The target is RecX from Thiocystis, a member of a bacterial protein family known for regulating the recombinase RecA; the chain used here may be one domain of it. The binder is an antibody Fv, with heavy-chain residues marked H: and light-chain residues marked L:. Residues without a prefix belong to the target. Numbering is sequential along each chain, not an antibody scheme.

Target sequence: MARKLAARGFVEEDIHAVLDHLVAEGFVDEARLAEHYVAERMGKGFGPLRIRGELREKGLEDDLIERSLEPLRDEWPACLADTCDRRFGAEPPVDRAEYGRRARFLEQRGFPTDSIRRVLRWPD

Starting antibody: VH: QVQLQQSGPELVRPGASVKISCKASGYTFYVDFMNWVKQRPGQGLEWIGWIFALFEVKKYNEKFKGKATLTVDKSSSTAFMQLSSLTSEDSAVYFCATEELDGQDYWGQGTTVTVSS VL: DIVMTQAAFSNPVTLGTSASISCRSSKSNPSKNRGINLYWYLQRPGQSPQLLIYRVSIRFSGVPDRFSGSGSGTDFALRISRVEAEDVGVYYCGQQYGDRDTFGTGTKLELK

The site combined helical residues, chiefly Arg96, Tyr99, Gly100, Thr113, Ile116 and Arg117, with loop residues such as Val94 and Trp122. It offered both greasy or aromatic surface and strong positive charge. In the starting model, H:Phe33, H:Trp50, H:Phe52 and H:Phe55 covered much of it, while H:Glu99 and L:Asp101 paired with Arg96.

Structures and outcomes alike are computed, not measured: each verdict on binding reflects how a structure prediction model rated the interface.

### Round 1: heavy positions 52 and 54

The swaps were H:F52L/H:L54T, both in CDR-H2, and the variant came out behind the starting design in the prediction. That design remained the current lead. H:Phe52 had lain against Tyr99 and Gly100; H:Leu52 kept only Tyr99. H:Thr54 actually gained contact with Ala103 and Glu107, where H:Leu54 had made only slight contact. Nearby, H:Phe55 lost its backbone hydrogen bond to Arg117. A likely reason for the drop is the loss of aromatic surface at 52, though the two swaps were not separated.

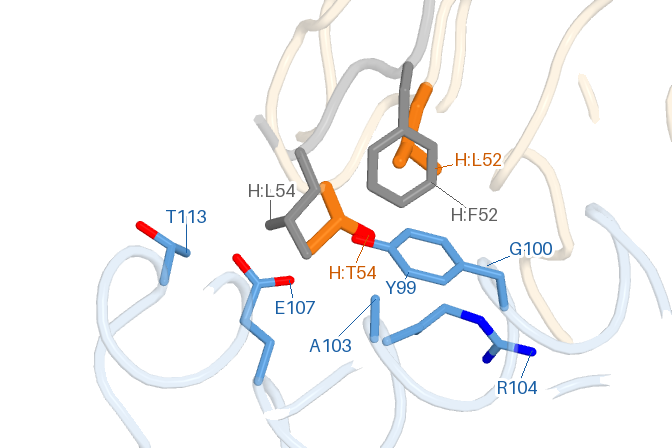
H:F52L/H:L54T beside Tyr99, Gly100, Ala103 and Glu107, with the old side chains in gray, the new ones in orange and the target's residues in blue. Here and below, any dashes link polar atoms that lie close in one sampled model; the description keeps to bonds found in a majority of the models.

### Round 2: heavy positions 32 and 55

H:D32E/H:F55L was predicted to bind better than the starting design, and became the current lead. In CDR-H1, H:Asp32 had no steady contact, whereas the longer H:Glu32 formed a salt bridge with Arg104. In CDR-H2, H:Leu55 kept the contacts of H:Phe55 with Tyr99, Thr113, Ile116 and Arg117, along with the backbone hydrogen bond to Arg117, and added Ala103. The new charge pair probably helped, but the round could not divide the credit between the swaps.

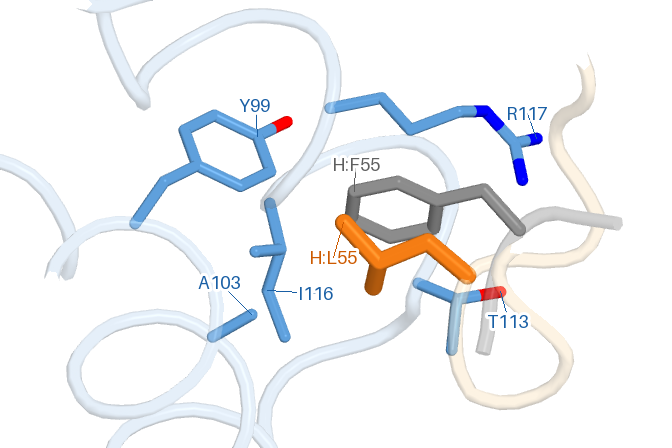
H:F55L among Tyr99, Ala103, Thr113, Ile116 and Arg117.

### Round 3: two heavy positions and one light

With H:W50Y/H:L54W/L:Q96W, predicted binding was greatly reduced, so the lead stood. H:Trp50 had covered Arg96 and Trp122, H:Leu54 had nestled against Ala103, Arg104 and Glu107, and L:Gln96 in CDR-L3 had rested on Arg96. The model could not place the variant reliably, so its new contacts cannot be read. Two larger aromatic side chains may have been too bulky for the space available, but nothing here shows which swap did the harm.

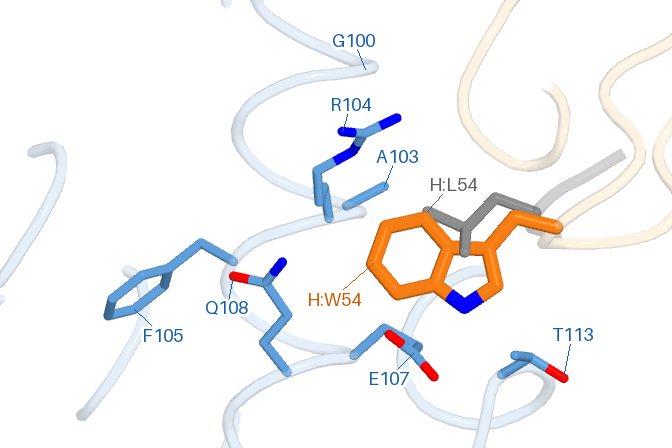
H:L54W laid onto the lead's pose, near Ala103, Arg104, Glu107 and Gln108.

### Round 4: heavy positions 33 and 54

H:F33G/H:L54T scored far below the current lead, which was kept. H:Phe33, in CDR-H1, had packed against Arg96, Tyr99 and Trp122, and H:Leu54 against Ala103, Arg104 and Glu107. Again the model gave no dependable placement. Glycine has no side chain to replace the phenylalanine's aromatic surface, which is a plausible cause, with the shorter, more polar threonine perhaps adding to it.

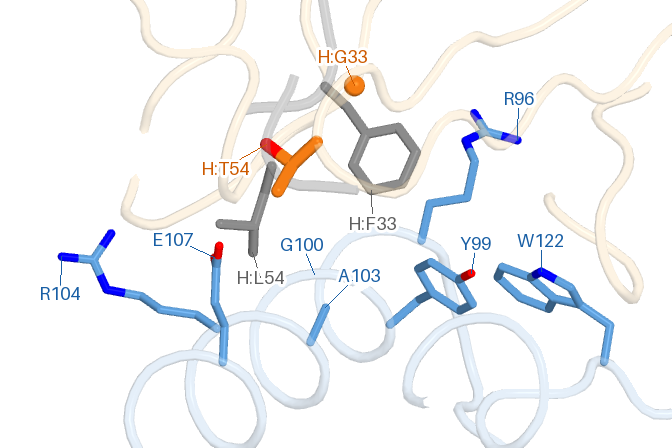
H:F33G/H:L54T with Arg96, Tyr99, Ala103, Arg104, Glu107 and Trp122.

### Round 5: heavy positions 52, 54 and 57

The triple swap H:F52G/H:L54M/H:V57Y was predicted to bind much worse, and the lead did not change. H:Phe52 had covered Tyr99, Gly100 and Ala103; H:Gly52 made only a slight contact with Gln108. H:Met54 moved to Gln108, with a backbone hydrogen bond there, and H:Tyr57 traded Arg117 for Arg104 and a hydrogen bond to Glu107. The antibody had settled in a different pose. Losing the aromatic ring at 52 may have loosened the original arrangement, but the new contacts cannot assign blame.

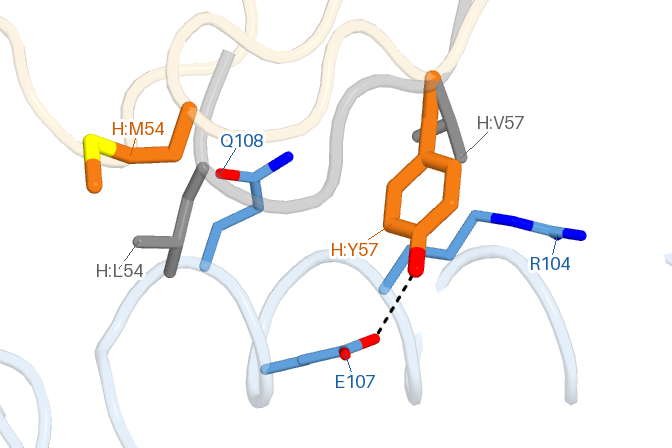
H:L54M/H:V57Y near Arg104, Glu107 and Gln108, with the old binder laid onto the new pose.

### Round 6: heavy positions 35 and 55

H:N35P/H:L55M came out behind in the prediction, leaving the lead in place. H:Asn35, in CDR-H1, had hydrogen-bonded to Arg96; H:Pro35 made no steady contact. H:Met55 kept Ala103, Thr113, Ile116 and Arg117, including the backbone hydrogen bond, but lost Tyr99. H:Glu99 also stopped packing on Arg96, and H:Leu101 on Arg101. Proline's side chain cannot replace asparagine's hydrogen bond, a probable part of the loss.

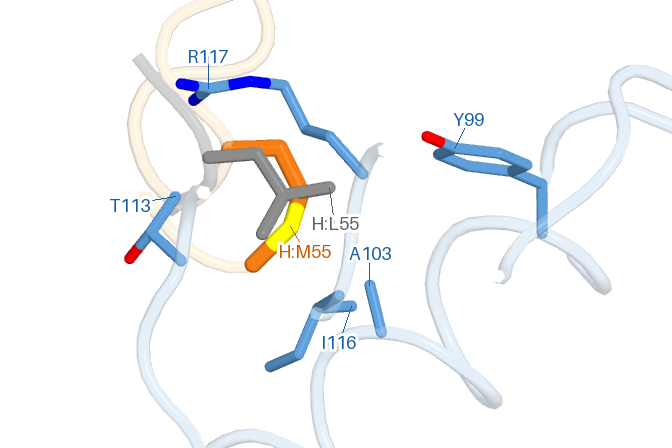
H:L55M facing Tyr99, Ala103, Thr113, Ile116 and Arg117.

### Round 7: heavy positions 30 and 55

For H:Y30M/H:L55P, predicted binding was far weaker than the lead's, and the lead carried on. H:Tyr30 had only grazed Arg104. H:Leu55 was much more involved, lying against Tyr99, Ala103, Thr113, Ile116 and Arg117 and bonding to Arg117 through its backbone. No trustworthy placement emerged for the variant. Proline is rigid and lacks the backbone hydrogen that other residues carry, so it may have disturbed the loop at 55.

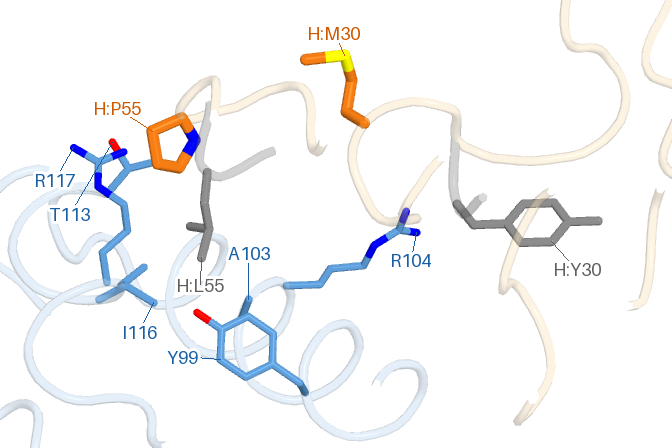
H:Y30M/H:L55P laid onto the lead's pose, near Tyr99, Arg104, Thr113, Ile116 and Arg117.

### Round 8: two heavy positions and one light

H:V31D/H:E99D/L:D99F scored above the current lead and replaced it. H:Val31 had grazed Arg104; H:Asp31 packed there and added a backbone hydrogen bond. H:Asp99, in CDR-H3, kept the salt bridge with Arg96 but not the packing. In CDR-L3, L:Asp99 had touched only Trp122, while L:Phe99 reached Asp95, Arg96, Tyr99, Trp122 and Pro123, with a backbone hydrogen bond to Arg96. The pose shifted too. Phenylalanine's broad aromatic surface probably suited this patch, though the gain belonged to the set.

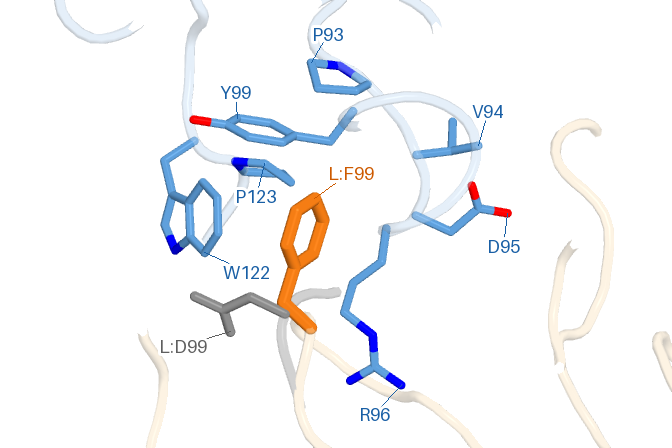
L:D99F among Pro93, Arg96, Tyr99, Trp122 and Pro123, with the old binder laid onto the new pose.

### Round 9: two heavy positions and one light

H:F33W/H:L101V/L:D101Y was predicted to bind far worse, so the lead held. H:Phe33 was now packing on Arg96 alone; H:Trp33 added Tyr99, Trp122 and a hydrogen bond to the Arg96 backbone. Yet H:Val101 lost the contacts of H:Leu101 with Asp95 and Ala97, and L:Tyr101 lost the salt bridge of L:Asp101 with Arg96. L:Phe99 also lost its backbone hydrogen bond. Removing a negative charge facing Arg96 was a likely cost.

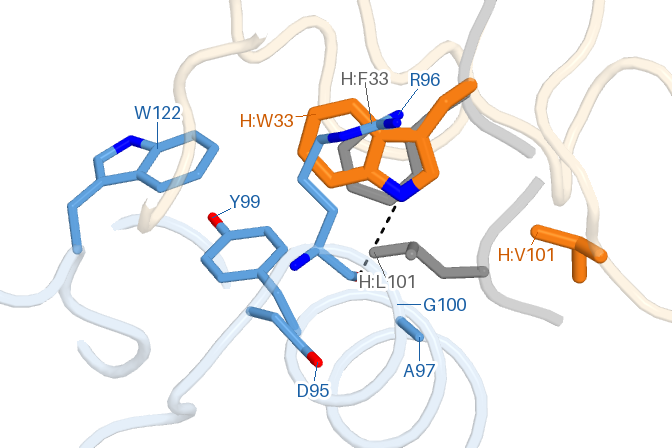
H:F33W/H:L101V near Asp95, Arg96, Ala97, Tyr99 and Trp122.

### Round 10: heavy positions 52 and 99

H:F52D/H:D99G fell far behind the lead in the prediction and was not carried forward. H:Phe52 had covered Tyr99, Gly100 and Ala103; H:Asp52 instead made a salt bridge with Arg104. H:Gly99 gave up the salt bridge of H:Asp99 with Arg96, although H:Glu100 formed one and H:Asn35 a hydrogen bond there. The new polar contacts evidently did not make up for what was lost, perhaps chiefly aromatic packing at 52.

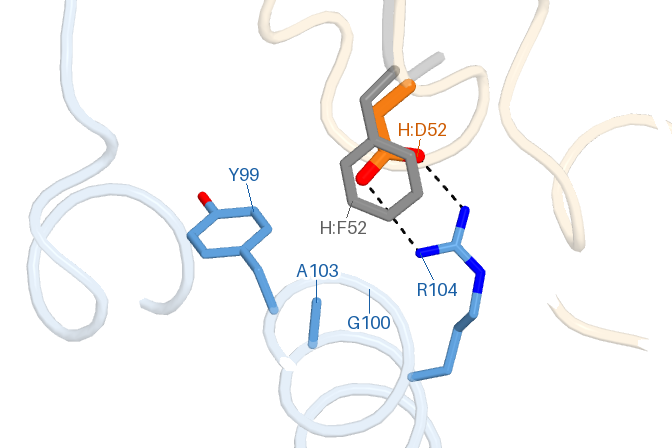
H:F52D with Tyr99, Gly100, Ala103 and Arg104.

### Round 11: two heavy positions and one light

H:W50R/H:F52I/L:D101Y brought a large drop in predicted binding, and the lead was retained. H:Trp50 had lain against Arg96 and Trp122, H:Phe52 against Tyr99, Gly100 and Ala103, and L:Asp101 had paired with Arg96. The variant's placement was too uncertain to interpret. Putting arginine at 50, beside Arg96, while removing the negative charge at L:101 probably created an unfavorable charge balance.

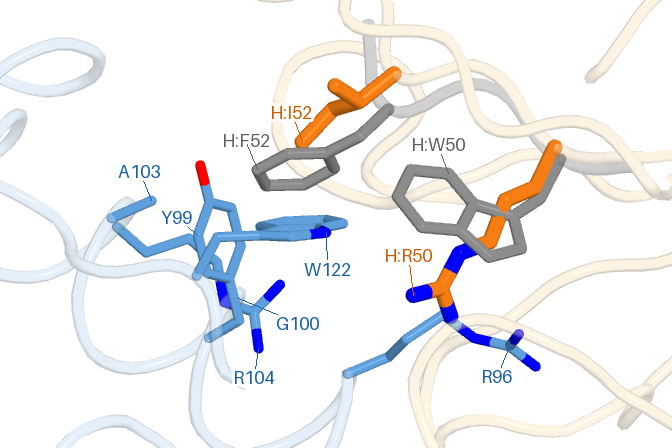
H:W50R/H:F52I laid onto the lead's pose, near Arg96, Tyr99, Gly100, Ala103 and Trp122.

### Round 12: two heavy positions and one light

With H:E56D/H:L101D/L:K32R, predicted binding was improved, and the variant became the current lead. H:Asp56 grazed Arg117 just as H:Glu56 had, and neither residue at L:32 made steady contact. The visible change was in CDR-H3: H:Leu101 had packed on Asp95 and Ala97, whereas H:Asp101 kept Ala97 and formed a side-chain hydrogen bond to its backbone. That bond may have outweighed the nearby like charge of Asp95, but the round did not isolate it.

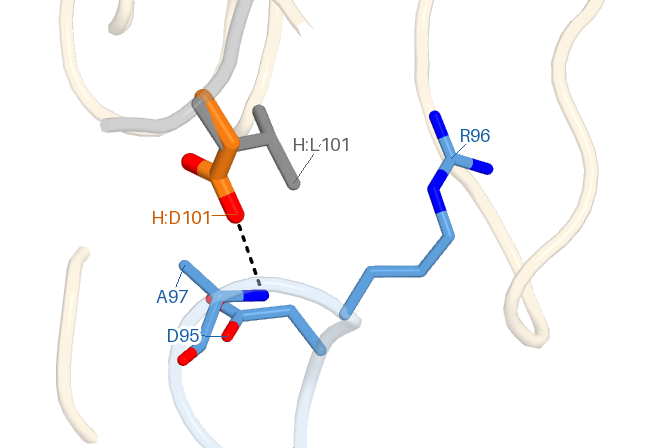
H:L101D beside Asp95, Arg96 and Ala97.

### Round 13: two heavy positions and one light

H:N35M/H:L55G/L:F99Y scored far below the lead, which remained. H:Asn35 had only brushed Arg96, and H:Met35 made no steady contact. H:Gly55 kept just faint contact with Tyr99, Thr113 and Arg117 in place of leucine's broad packing and backbone hydrogen bond. L:Tyr99 gained a hydrogen bond to the Pro93 backbone but lost Val94, Tyr99 and its own backbone bond to Arg96. The missing side chain at H:55 was probably costly; the share due to L:F99Y is unclear.

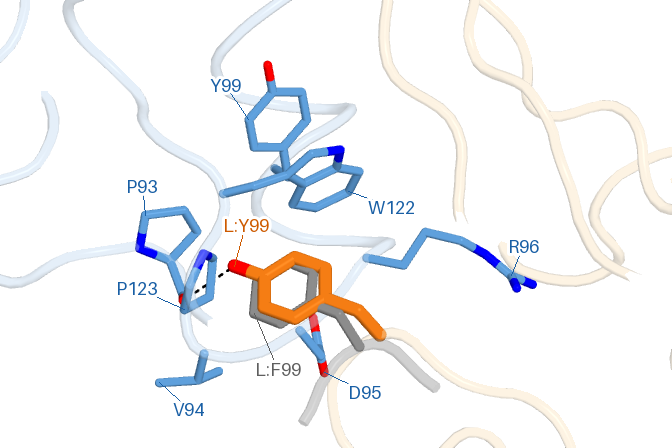
L:F99Y among Pro93, Val94, Arg96, Tyr99, Trp122 and Pro123.

### Round 14: two heavy positions and one light

H:Y30F/H:D31N/L:G98A left predicted binding essentially unchanged, and the lead was not replaced. Positions H:30 and L:98 had no steady target contact before or after. H:Asn31 kept both the packing on Arg104 and the backbone hydrogen bond of H:Asp31. This suggests that the negative charge at 31 mattered little, since its neutral counterpart held the same contacts.

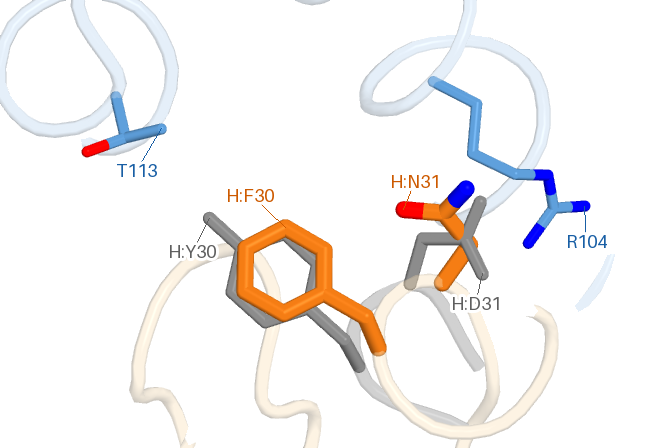
H:Y30F/H:D31N near Arg104 and Thr113.

### Round 15: one heavy position and two light

H:F52N/L:R34Q/L:D101A was predicted to bind far worse, and the lead stayed. H:Phe52 had covered Tyr99, Gly100 and Ala103. L:Arg34, in CDR-L1, had paired with Asp95 despite lying near the like-charged Arg101, and L:Asp101 had paired with Arg96. No reliable placement was obtained. The swaps removed an aromatic ring and both charged partners, any of which could have contributed.

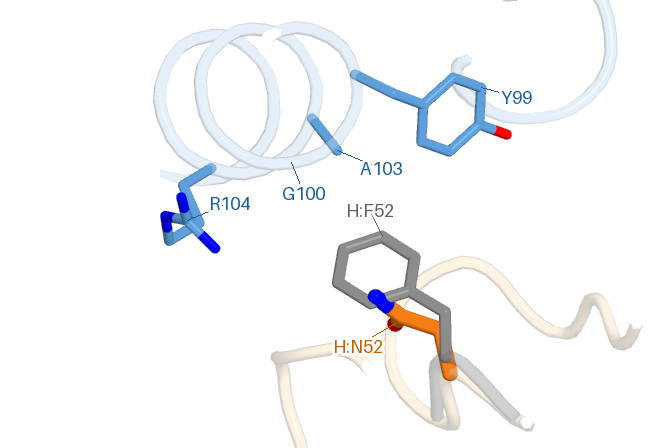
H:F52N laid onto the lead's pose, near Tyr99, Gly100, Ala103 and Arg104.

### Round 16: heavy positions 33, 55 and 101

H:F33I/H:L55R/H:D101W came out far behind in the prediction, so the lead was unchanged. H:Phe33 had packed on Arg96, H:Leu55 on Tyr99, Ala103, Thr113, Ile116 and Arg117, and H:Asp101 had bonded to the Ala97 backbone. The model found no dependable pose. Arginine at 55 would bring positive charge toward Arg117, a likely problem, but the other swaps may also have hurt.

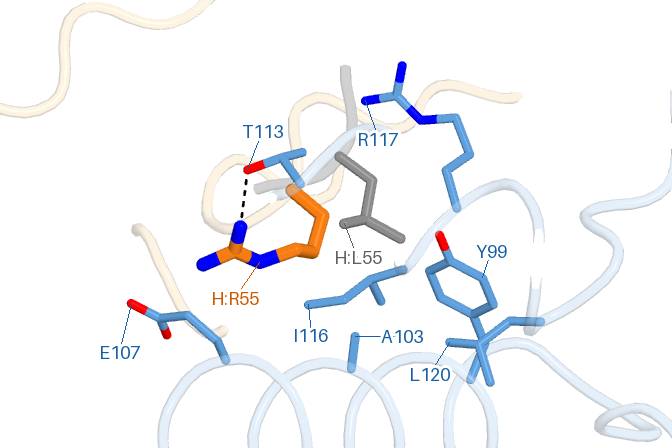
H:L55R near Tyr99, Ala103, Thr113, Ile116 and Arg117.

### The design that stood at the end

The overall best was the lead from round 12, carrying H:D32E/H:F55L, H:V31D/H:E99D/L:D99F and H:E56D/H:L101D/L:K32R. It was predicted to bind far better than the starting antibody, with a confidently modelled interface.

Final antibody: VH: QVQLQQSGPELVRPGASVKISCKASGYTFYDEFMNWVKQRPGQGLEWIGWIFALLDVKKYNEKFKGKATLTVDKSSSTAFMQLSSLTSEDSAVYFCATDEDDGQDYWGQGTTVTVSS VL: DIVMTQAAFSNPVTLGTSASISCRSSKSNPSRNRGINLYWYLQRPGQSPQLLIYRVSIRFSGVPDRFSGSGSGTDFALRISRVEAEDVGVYYCGQQYGFRDTFGTGTKLELK

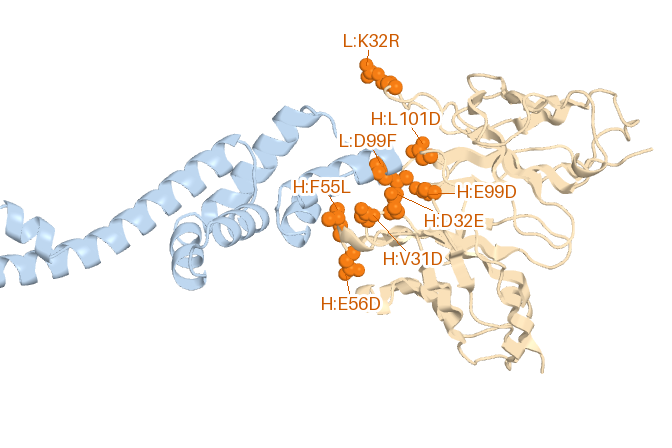
The whole final complex, with the target in pale blue, the binder in pale orange and the side chains that differ from the start as orange spheres.

### What this target wants from a binder

The predictions favored a greasy, partly aromatic core. H:Phe52 served Tyr99, Gly100 and Ala103, and every replacement tried there came in a losing set. H:Phe33 and H:Trp50 likewise had no successful substitute. Leucine suited H:54 and H:55; at 55 it appeared in a winning set, while methionine, proline, glycine and arginine all appeared in losing ones. L:Phe99 was favored over aspartate, and tyrosine did not improve on it.

Around that core, acidic side chains suited the target's arginines: H:Glu32 toward Arg104, and H:Asp99 and L:Asp101 toward Arg96. H:Asp101 bonded to the Ala97 backbone, while L:Arg34 and L:Arg55 answered Asp95. At H:31, asparagine did as well as aspartate.

The predictions advise against breaking up the aromatic core, adding positive charge near Arg96 or Arg117, and dropping the acids that face Arg96. Because swaps were always tried together, these are leanings rather than proven single-residue effects.